Q: How does a small protein grip a site made largely of loops, where greasy side chains lie among charged groups and exposed backbone? The target is the AbiEi antitoxin C-terminal domain-containing protein from Acinetobacter.

Target sequence: MDESIKRLLDAEWKNLAAGSVFSIQDFSVPLSKKQLLSFLSPYLDQGEVSRVVPNIYYKVKFSKLFNPPRALPPGLFDVLDAITRLTGETFQHSGGYCANRLGLSTQVPLYHVLHTNGRSRRFKLAGVDVVLRHTRDQRLLQYAGQRVGLAISALYYFGPNIVNFKIIKAIKNELSPEDYAKLLSADLPK

Starting binder: DEQKDIDDLIQLINAMGGMLPALKDFLKKLKSKGIKTVPKSEIEKNPKIRDQYEFIMKFLEENQ

Computed backbone of the complex, before any changes:
Amino acid sequence: MDESIKRLLDAEWKNLAAGSVFSIQDFSVPLSKKQLLSFLSPYLDQGEVSRVVPNIYYKVKFSKLFNPPRALPPGLFDVLDAITRLTGETFQHSGGYCANRLGLSTQVPLYHVLHTNGRSRRFKLAGVDVVLRHTRDQRLLQYAGQRVGLAISALYYFGPNIVNFKIIKAIKNELSPEDYAKLLSADLPK
Amino acid sequence: DEQKDIDDLIQLINAMGGMLPALKDFLKKLKSKGIKTVPKSEIEKNPKIRDQYEFIMKFLEENQ
Repeated sequence: MDESIKRLLDAEWKNLAAGSVFSIQDFSVPLSKKQLLSFLSPYLDQGEVSRVVPNIYYKVKFSKLFNPPRALPPGLFDVLDAITRLTGETFQHSGGYCANRLGLSTQVPLYHVLHTNGRSRRFKLAGVDVVLRHTRDQRLLQYAGQRVGLAISALYYFGPNIVNFKIIKAIKNELSPEDYAKLLSADLPK
Repeated sequence: DEQKDIDDLIQLINAMGGMLPALKDFLKKLKSKGIKTVPKSEIEKNPKIRDQYEFIMKFLEENQ
């Protein structure tokens, strides 16, 4: 690796906060995959970086929340956002998660299910399965990653026979007036 | 007795997909006020926040 490129990369690395999830796409210095892996190799060996899924890395944040102290796992949405930046894929949780996020349930699901326009696949995060399911139904991916999208996903999950005034009120209370207007204009189930 | 770092708890909740939203919103509010560790007395004021806090504390104990 050219020495001038390595110095620029070292500077970007120092500015990257512990706890960040990143890929080659997140560096402004032009890199090949081999150059990035060569740069990361000593940090991977020391445990300062971990590989979350292929091509997605995490700058490890160490925490005393555990006894003895251990690495914190990366955040799910930080991982998904890094994948989106790298590949352009979009992700939207399935309806069970949406009920929890809208305050309709306090139960923590045993695993995550998300719809994506990318390939179906799964990985583990903090001991919890993350299941990515390919969908051709673009209605399930409307406003993906936003609270409006979460509300849309919940409506498709419940369906017209279950959606009632209580659910609509809960959704309205979780959205800004601007976001509620977006919801009303979206492609919703009947 | 042990002080719990708010930023680290938020990151752990995020690893769980944000499934503890009442606790997360509360911790973010504390963070915006410059508070860095969990005030347990404030947790107990809201049963929903208390229940979610107990959940994540049990998770930490079981994953020692």

A: It has to cover the nonpolar patches while giving any polar group it buries a partner to replace water. The starting binder approaches with its first and fourth helices and nearby loops. All structures here are computed, and each effect is judged from a prediction, with no lab measurement.

Q: Each step builds on the running best, and changes always refer to the binder. What does A15→S, in the first helix, do?

A: The design ranks about the same. Serine touches target P73 as alanine does, so a small added hydroxyl seems tolerated. The starting design remains the running best.

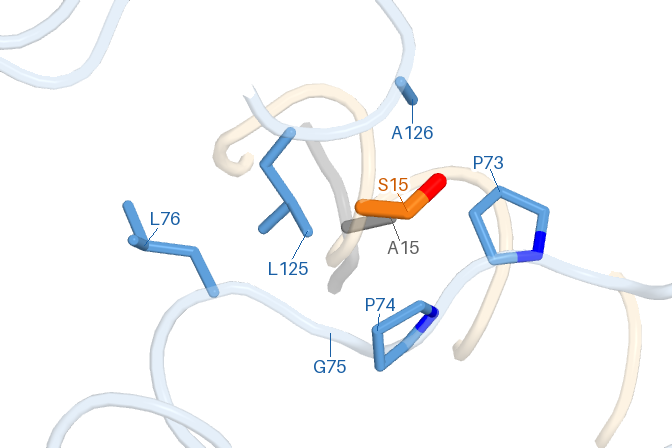
A15→S near target P73 and L125, with the old side chain gray, the new one orange and target residues blue. Each close-up shows one of several predicted models, with close polar atoms joined by dashes; the text follows the consensus of the predictions, so the two can differ.

Q: What about Q11→W, one turn earlier?

A: The modelled interaction gets weaker, and the change is dropped. Glutamine hydrogen-bonds to target Y58 and the P73 backbone while lying against L72. Tryptophan keeps the latter two and reaches target G19 and K61, but loses Y58. Binder D8 also loses its salt bridge to target K61, and binder N14 its backbone bond to target L76. The bulky ring probably disturbs a polar network worth more than the added surface.

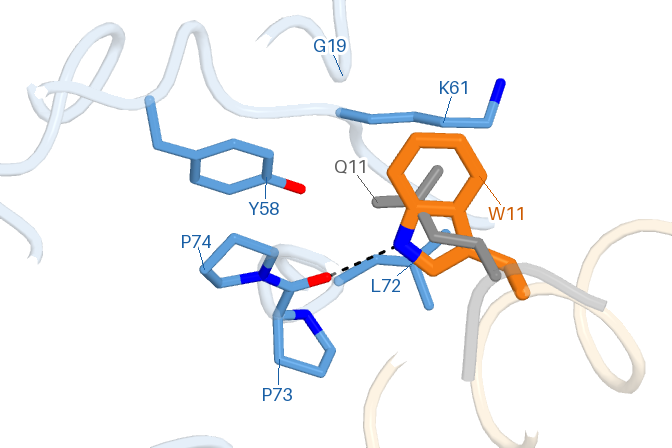
Q11→W beside target Y58, K61, L72 and P73.

Q: And Q11→N?

A: It ranks far worse and is discarded. The prediction no longer settles on a reliable pose, so there are no new contacts to read. Asparagine has the same amide on a shorter chain, and may be unable to span target Y58 and P73.

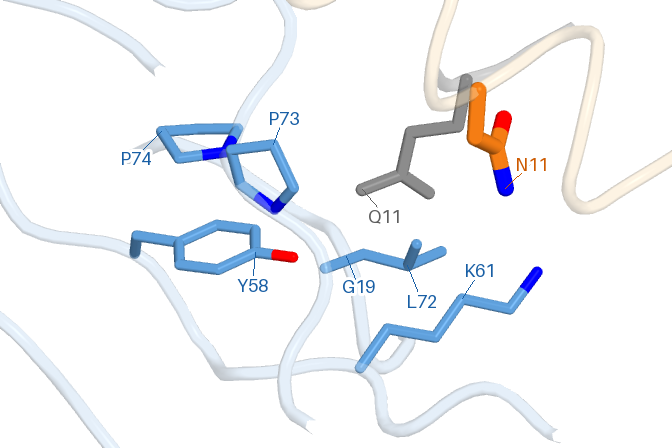
Q11→N with target Y58, L72 and P73.

Q: What happens with E2→K and A15→S together?

A: The modelled interaction gets stronger, and both enter the running best. Position 2, in the N-terminal loop, has no stable target contact either way, and S15 still touches target P73. The fourth helix shifts its contacts: binder M57 meets target F66, F59 meets V128, and L60 trades L65 for P73, while binder N63 loses a hydrogen bond to target R70. Since serine alone makes no difference, the charge reversal or the pairing seems responsible, by a route the contacts don't reveal.

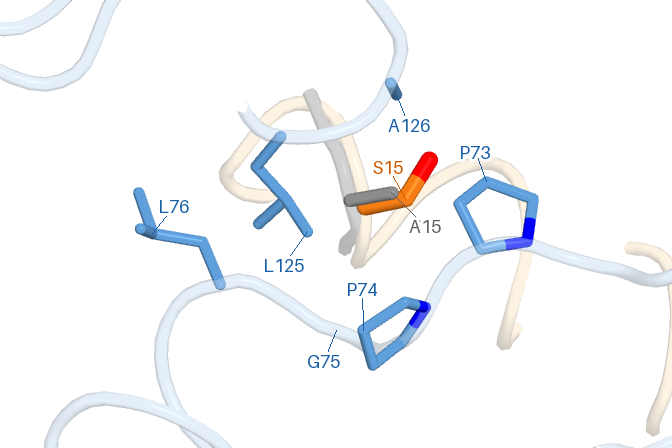
A15→S, made together with E2→K, near target P73, L76 and L125.

Q: How does L60→M fare in the fourth helix?

A: It ranks better and is carried forward. Methionine keeps leucine's contacts with target F66 and P73, and its backbone now hydrogen-bonds to target R70, although binder F55 leaves target V108. A flexible, unbranched nonpolar chain may let the helix end settle more comfortably.

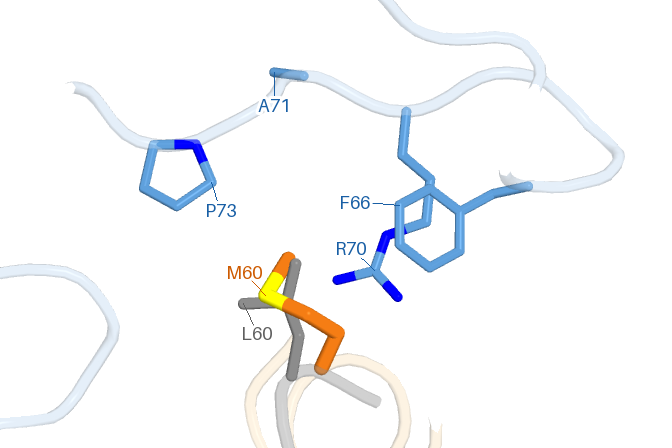
L60→M among target F66, R70 and P73.

Q: And F55→W, in the same helix?

A: The ranking holds level, so F55 stays. Tryptophan reaches target V108, which phenylalanine no longer steadily touches, and binder M16 meets target V128. More contact does not automatically improve a design.

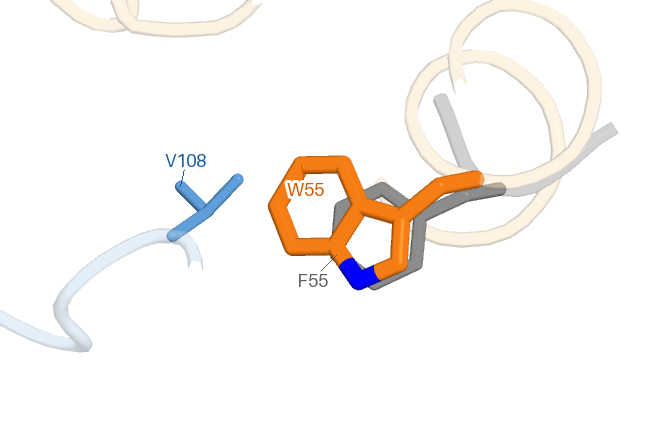
F55→W next to target V108.

Q: What comes of D8→V with M60→K?

A: The pair ranks far worse and is rejected. No dependable pose emerges. Valine cannot reproduce the salt bridge from D8, in the first helix, to target K61, or its hydrogen bond to S63. Lysine brings charge to the nonpolar F66 and P73 patch, near the positive R70. Either could do the damage.

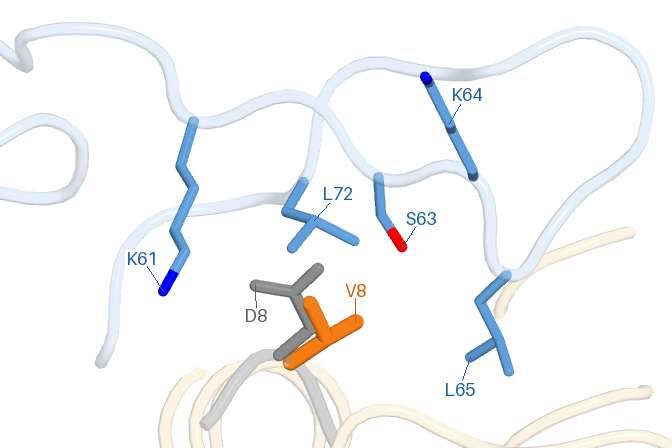
D8→V, made together with M60→K, near target K61, S63 and L65.

Q: What about D5→S, just before the first helix?

A: The modelled interaction is essentially unchanged, and D5 stays. Both residues only graze target L65, so the carboxylate appears to contribute little.

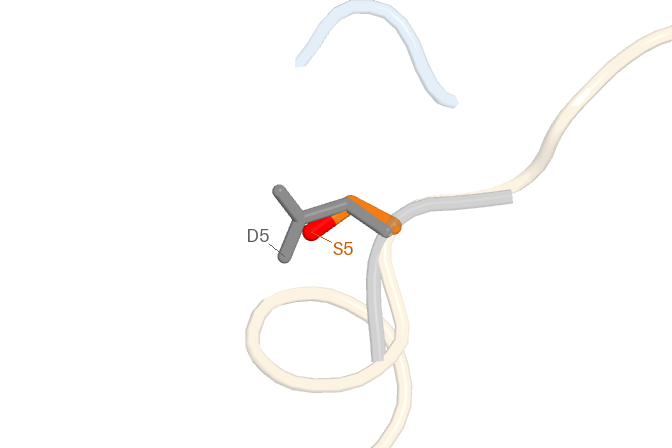
D5→S, with no target residue close enough to be drawn.

Q: And K4→N with N14→Y?

A: Together they make the modelled interaction much weaker, and neither is kept. Asparagine loses the contact K4 makes with target L65, though binder D5 moves against that leucine. Y14, in the first helix, retains the backbone bond to target L76. The lost contact or the larger ring could be at fault, and this step cannot separate them.

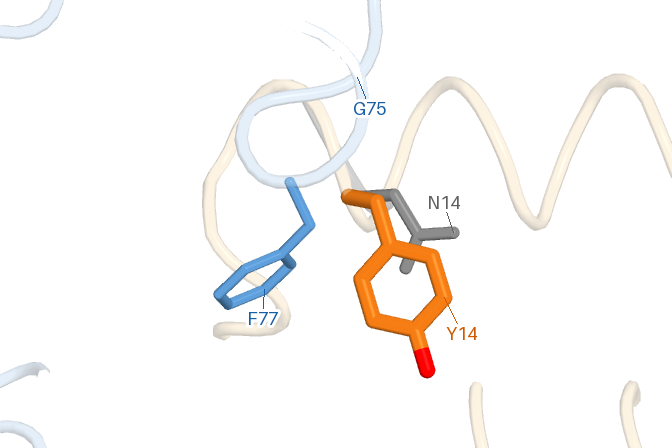
N14→Y, made together with K4→N, near target G75 and F77.

Q: How do D8→S and F59→G turn out?

A: They rank far worse, leaving the running best as it is. Serine still hydrogen-bonds to target S63 and touches L65, but loses L72 and the K61 salt bridge. Glycine gives up phenylalanine's contacts with target A126 and V128, and may loosen the fourth helix. Both are plausible costs.

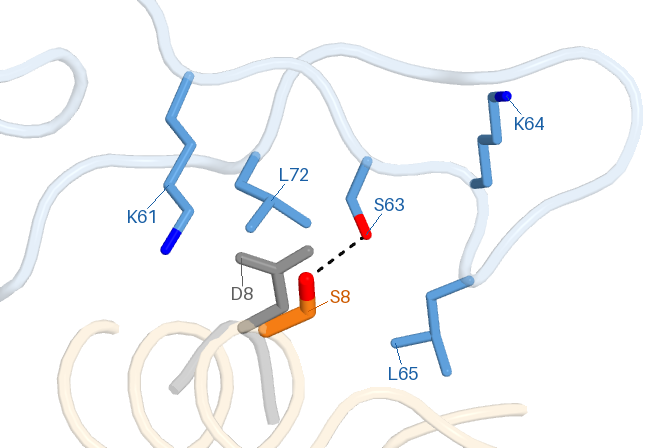
D8→S, made together with F59→G, beside target K61, S63 and L65.

Q: What does K4→M do?

A: It ranks no differently, and K4 is retained. Methionine rests against target L65 as lysine does, suggesting that the charge is dispensable. New hydrogen bonds from binder K2 to the backbone of target K64 and L65 bring no evident gain.

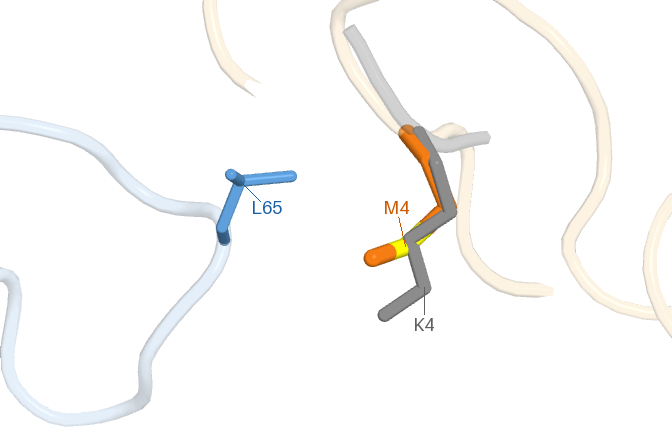
K4→M against target L65.

Q: And D5→E with N14→Q?

A: The modelled interaction gets much weaker, so both are dropped. Each side chain grows by one carbon. E5 leans on target L65 while binder K4 loses it, and Q14 keeps the backbone bond to target L76. These modest shifts don't readily explain so large a fall.

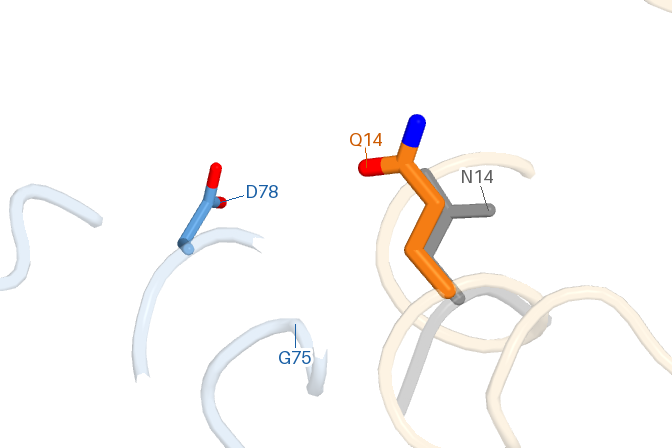
N14→Q, made together with D5→E, near target G75 and D78.

Q: What if D5→E is paired with M60→R?

A: That ranks far worse and is set aside. E5 only brushes target L65, and binder K4 again loses it. Arginine touches target L65 and F66 but gives up P73 and the backbone bond to R70. As with lysine, positive charge may suit this patch poorly, but E5 is shared with the previous step and could also be responsible.

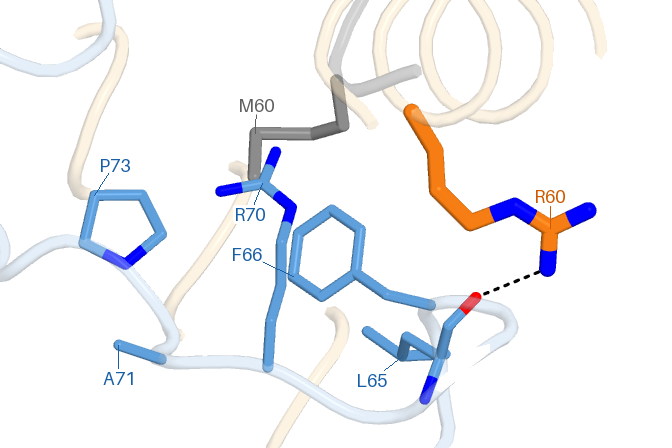
M60→R, made together with D5→E, among target L65, F66, R70 and P73.

Q: What about M16→L and F59→H?

A: This design ranks better and becomes the running best. L16, ending the first helix, preserves the backbone hydrogen bond to target H112. Histidine exchanges phenylalanine's nonpolar contacts with target A126 and V128 for a hydrogen bond to the A126 backbone, and binder N63 meets target G127. A polar ring may suit this loop's exposed backbone, though leucine could deserve some or all of the credit.

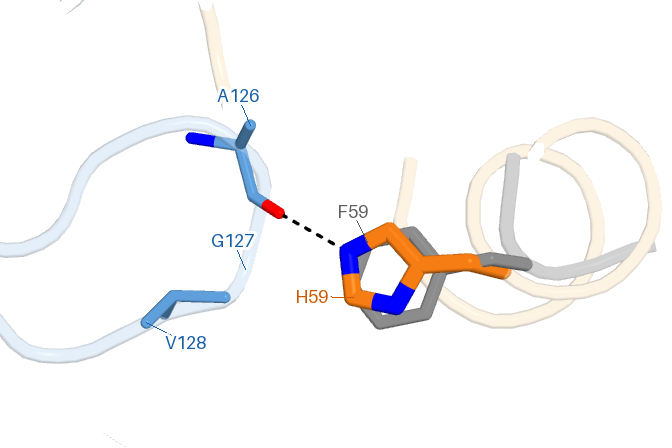
F59→H, made together with M16→L, beside target A126, G127 and V128.

Q: And Q11→W with S15→L?

A: The modelled interaction becomes much weaker, and neither is adopted. Tryptophan again reaches target G19 and K61 while losing Y58. Leucine extends beyond target P73 to L125 and V128, and a backbone bond to target H112 passes from binder L16 to L15. Crowding may shift the helix, but tryptophan is already unfavorable alone, so leucine's share is uncertain.

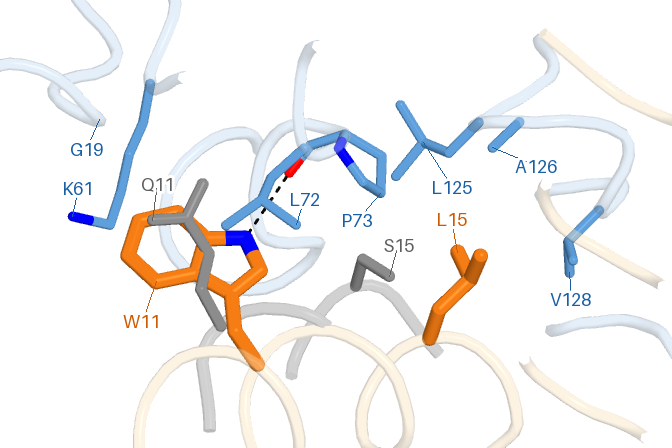
Q11→W and S15→L near target K61, L72, P73, L125 and V128.

Q: How does L9→F do in the first helix?

A: It ranks far worse, so L9 stays. Both residues touch target L65, and the contacts offer no explanation. The rigid ring might fit poorly there or disturb the binder's own packing.

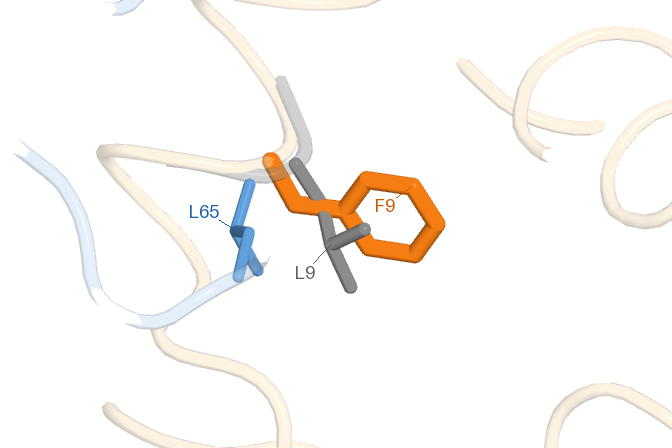
L9→F beside target L65.

Q: And K4→D?

A: The ranking barely moves, and K4 remains. Aspartate still touches target L65 despite its opposite charge and shorter chain. Neither positive charge nor length seems essential here.

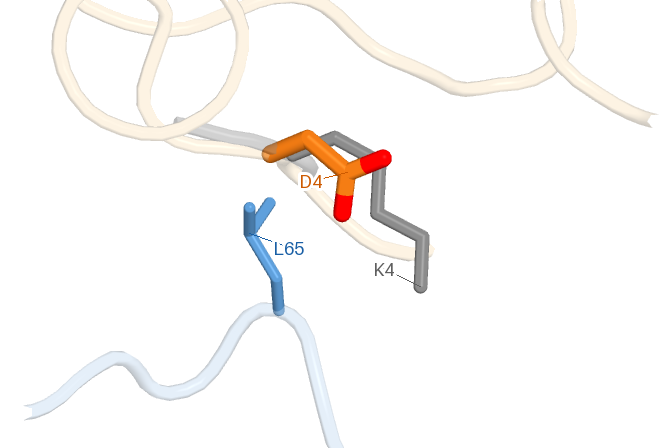
K4→D beside target L65.

Q: Which design is best overall?

A: The one carrying E2→K, A15→S, M16→L, F59→H and L60→M. It ranks far better than the start and its interface is confidently predicted, though real binding is unknown.

Final binder: DKQKDIDDLIQLINSLGGMLPALKDFLKKLKSKGIKTVPKSEIEKNPKIRDQYEFIMKHMEENQ

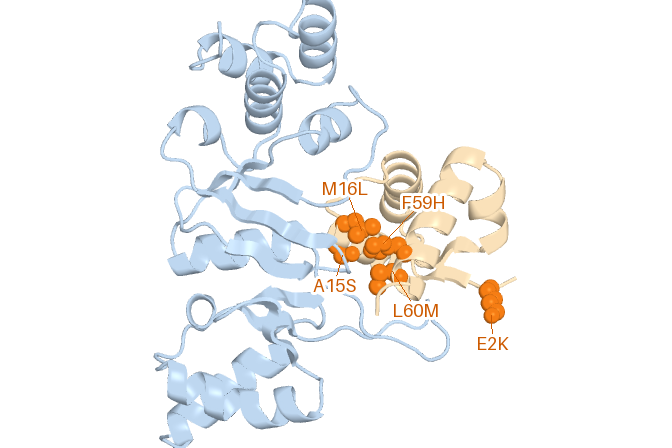
The final complex, with the target pale blue, the binder pale orange and side chains that differ from the start as orange spheres.

Q: What does this target want from a binder?

A: The predictions favor polar anchors set among closely fitted nonpolar groups. The clearest preference is binder Q11, whose amide links target Y58 and the P73 backbone; both a shorter and a bulkier replacement rank worse. Binder D8 supplies an acid for target K61 and S63, though its replacements appear only in pairs.

The target's L65, F66, L72 and P73 patch is covered by binder L9, L12, M57 and M60, with leucine favored over phenylalanine at 9 and methionine over leucine at 60. Binder M19, never varied, lies against target Y97, V108, P109 and H112. Binder N14, L16 and G17 bond through their backbones to target L76, H112 and Y97 respectively. Alanine or serine suits position 15, while H59 with L16, and K2 with S15, are favored as pairs. Positions 4, 5 and 55 tolerate the single changes tried, without gain.

The predictions argue against aromatic bulk at 9 or 11. With less certainty, because the changes come in pairs, they also disfavor losing the acid at 8, lengthening 5, enlarging 14 or 15, glycine at 59 and positive charge at 60.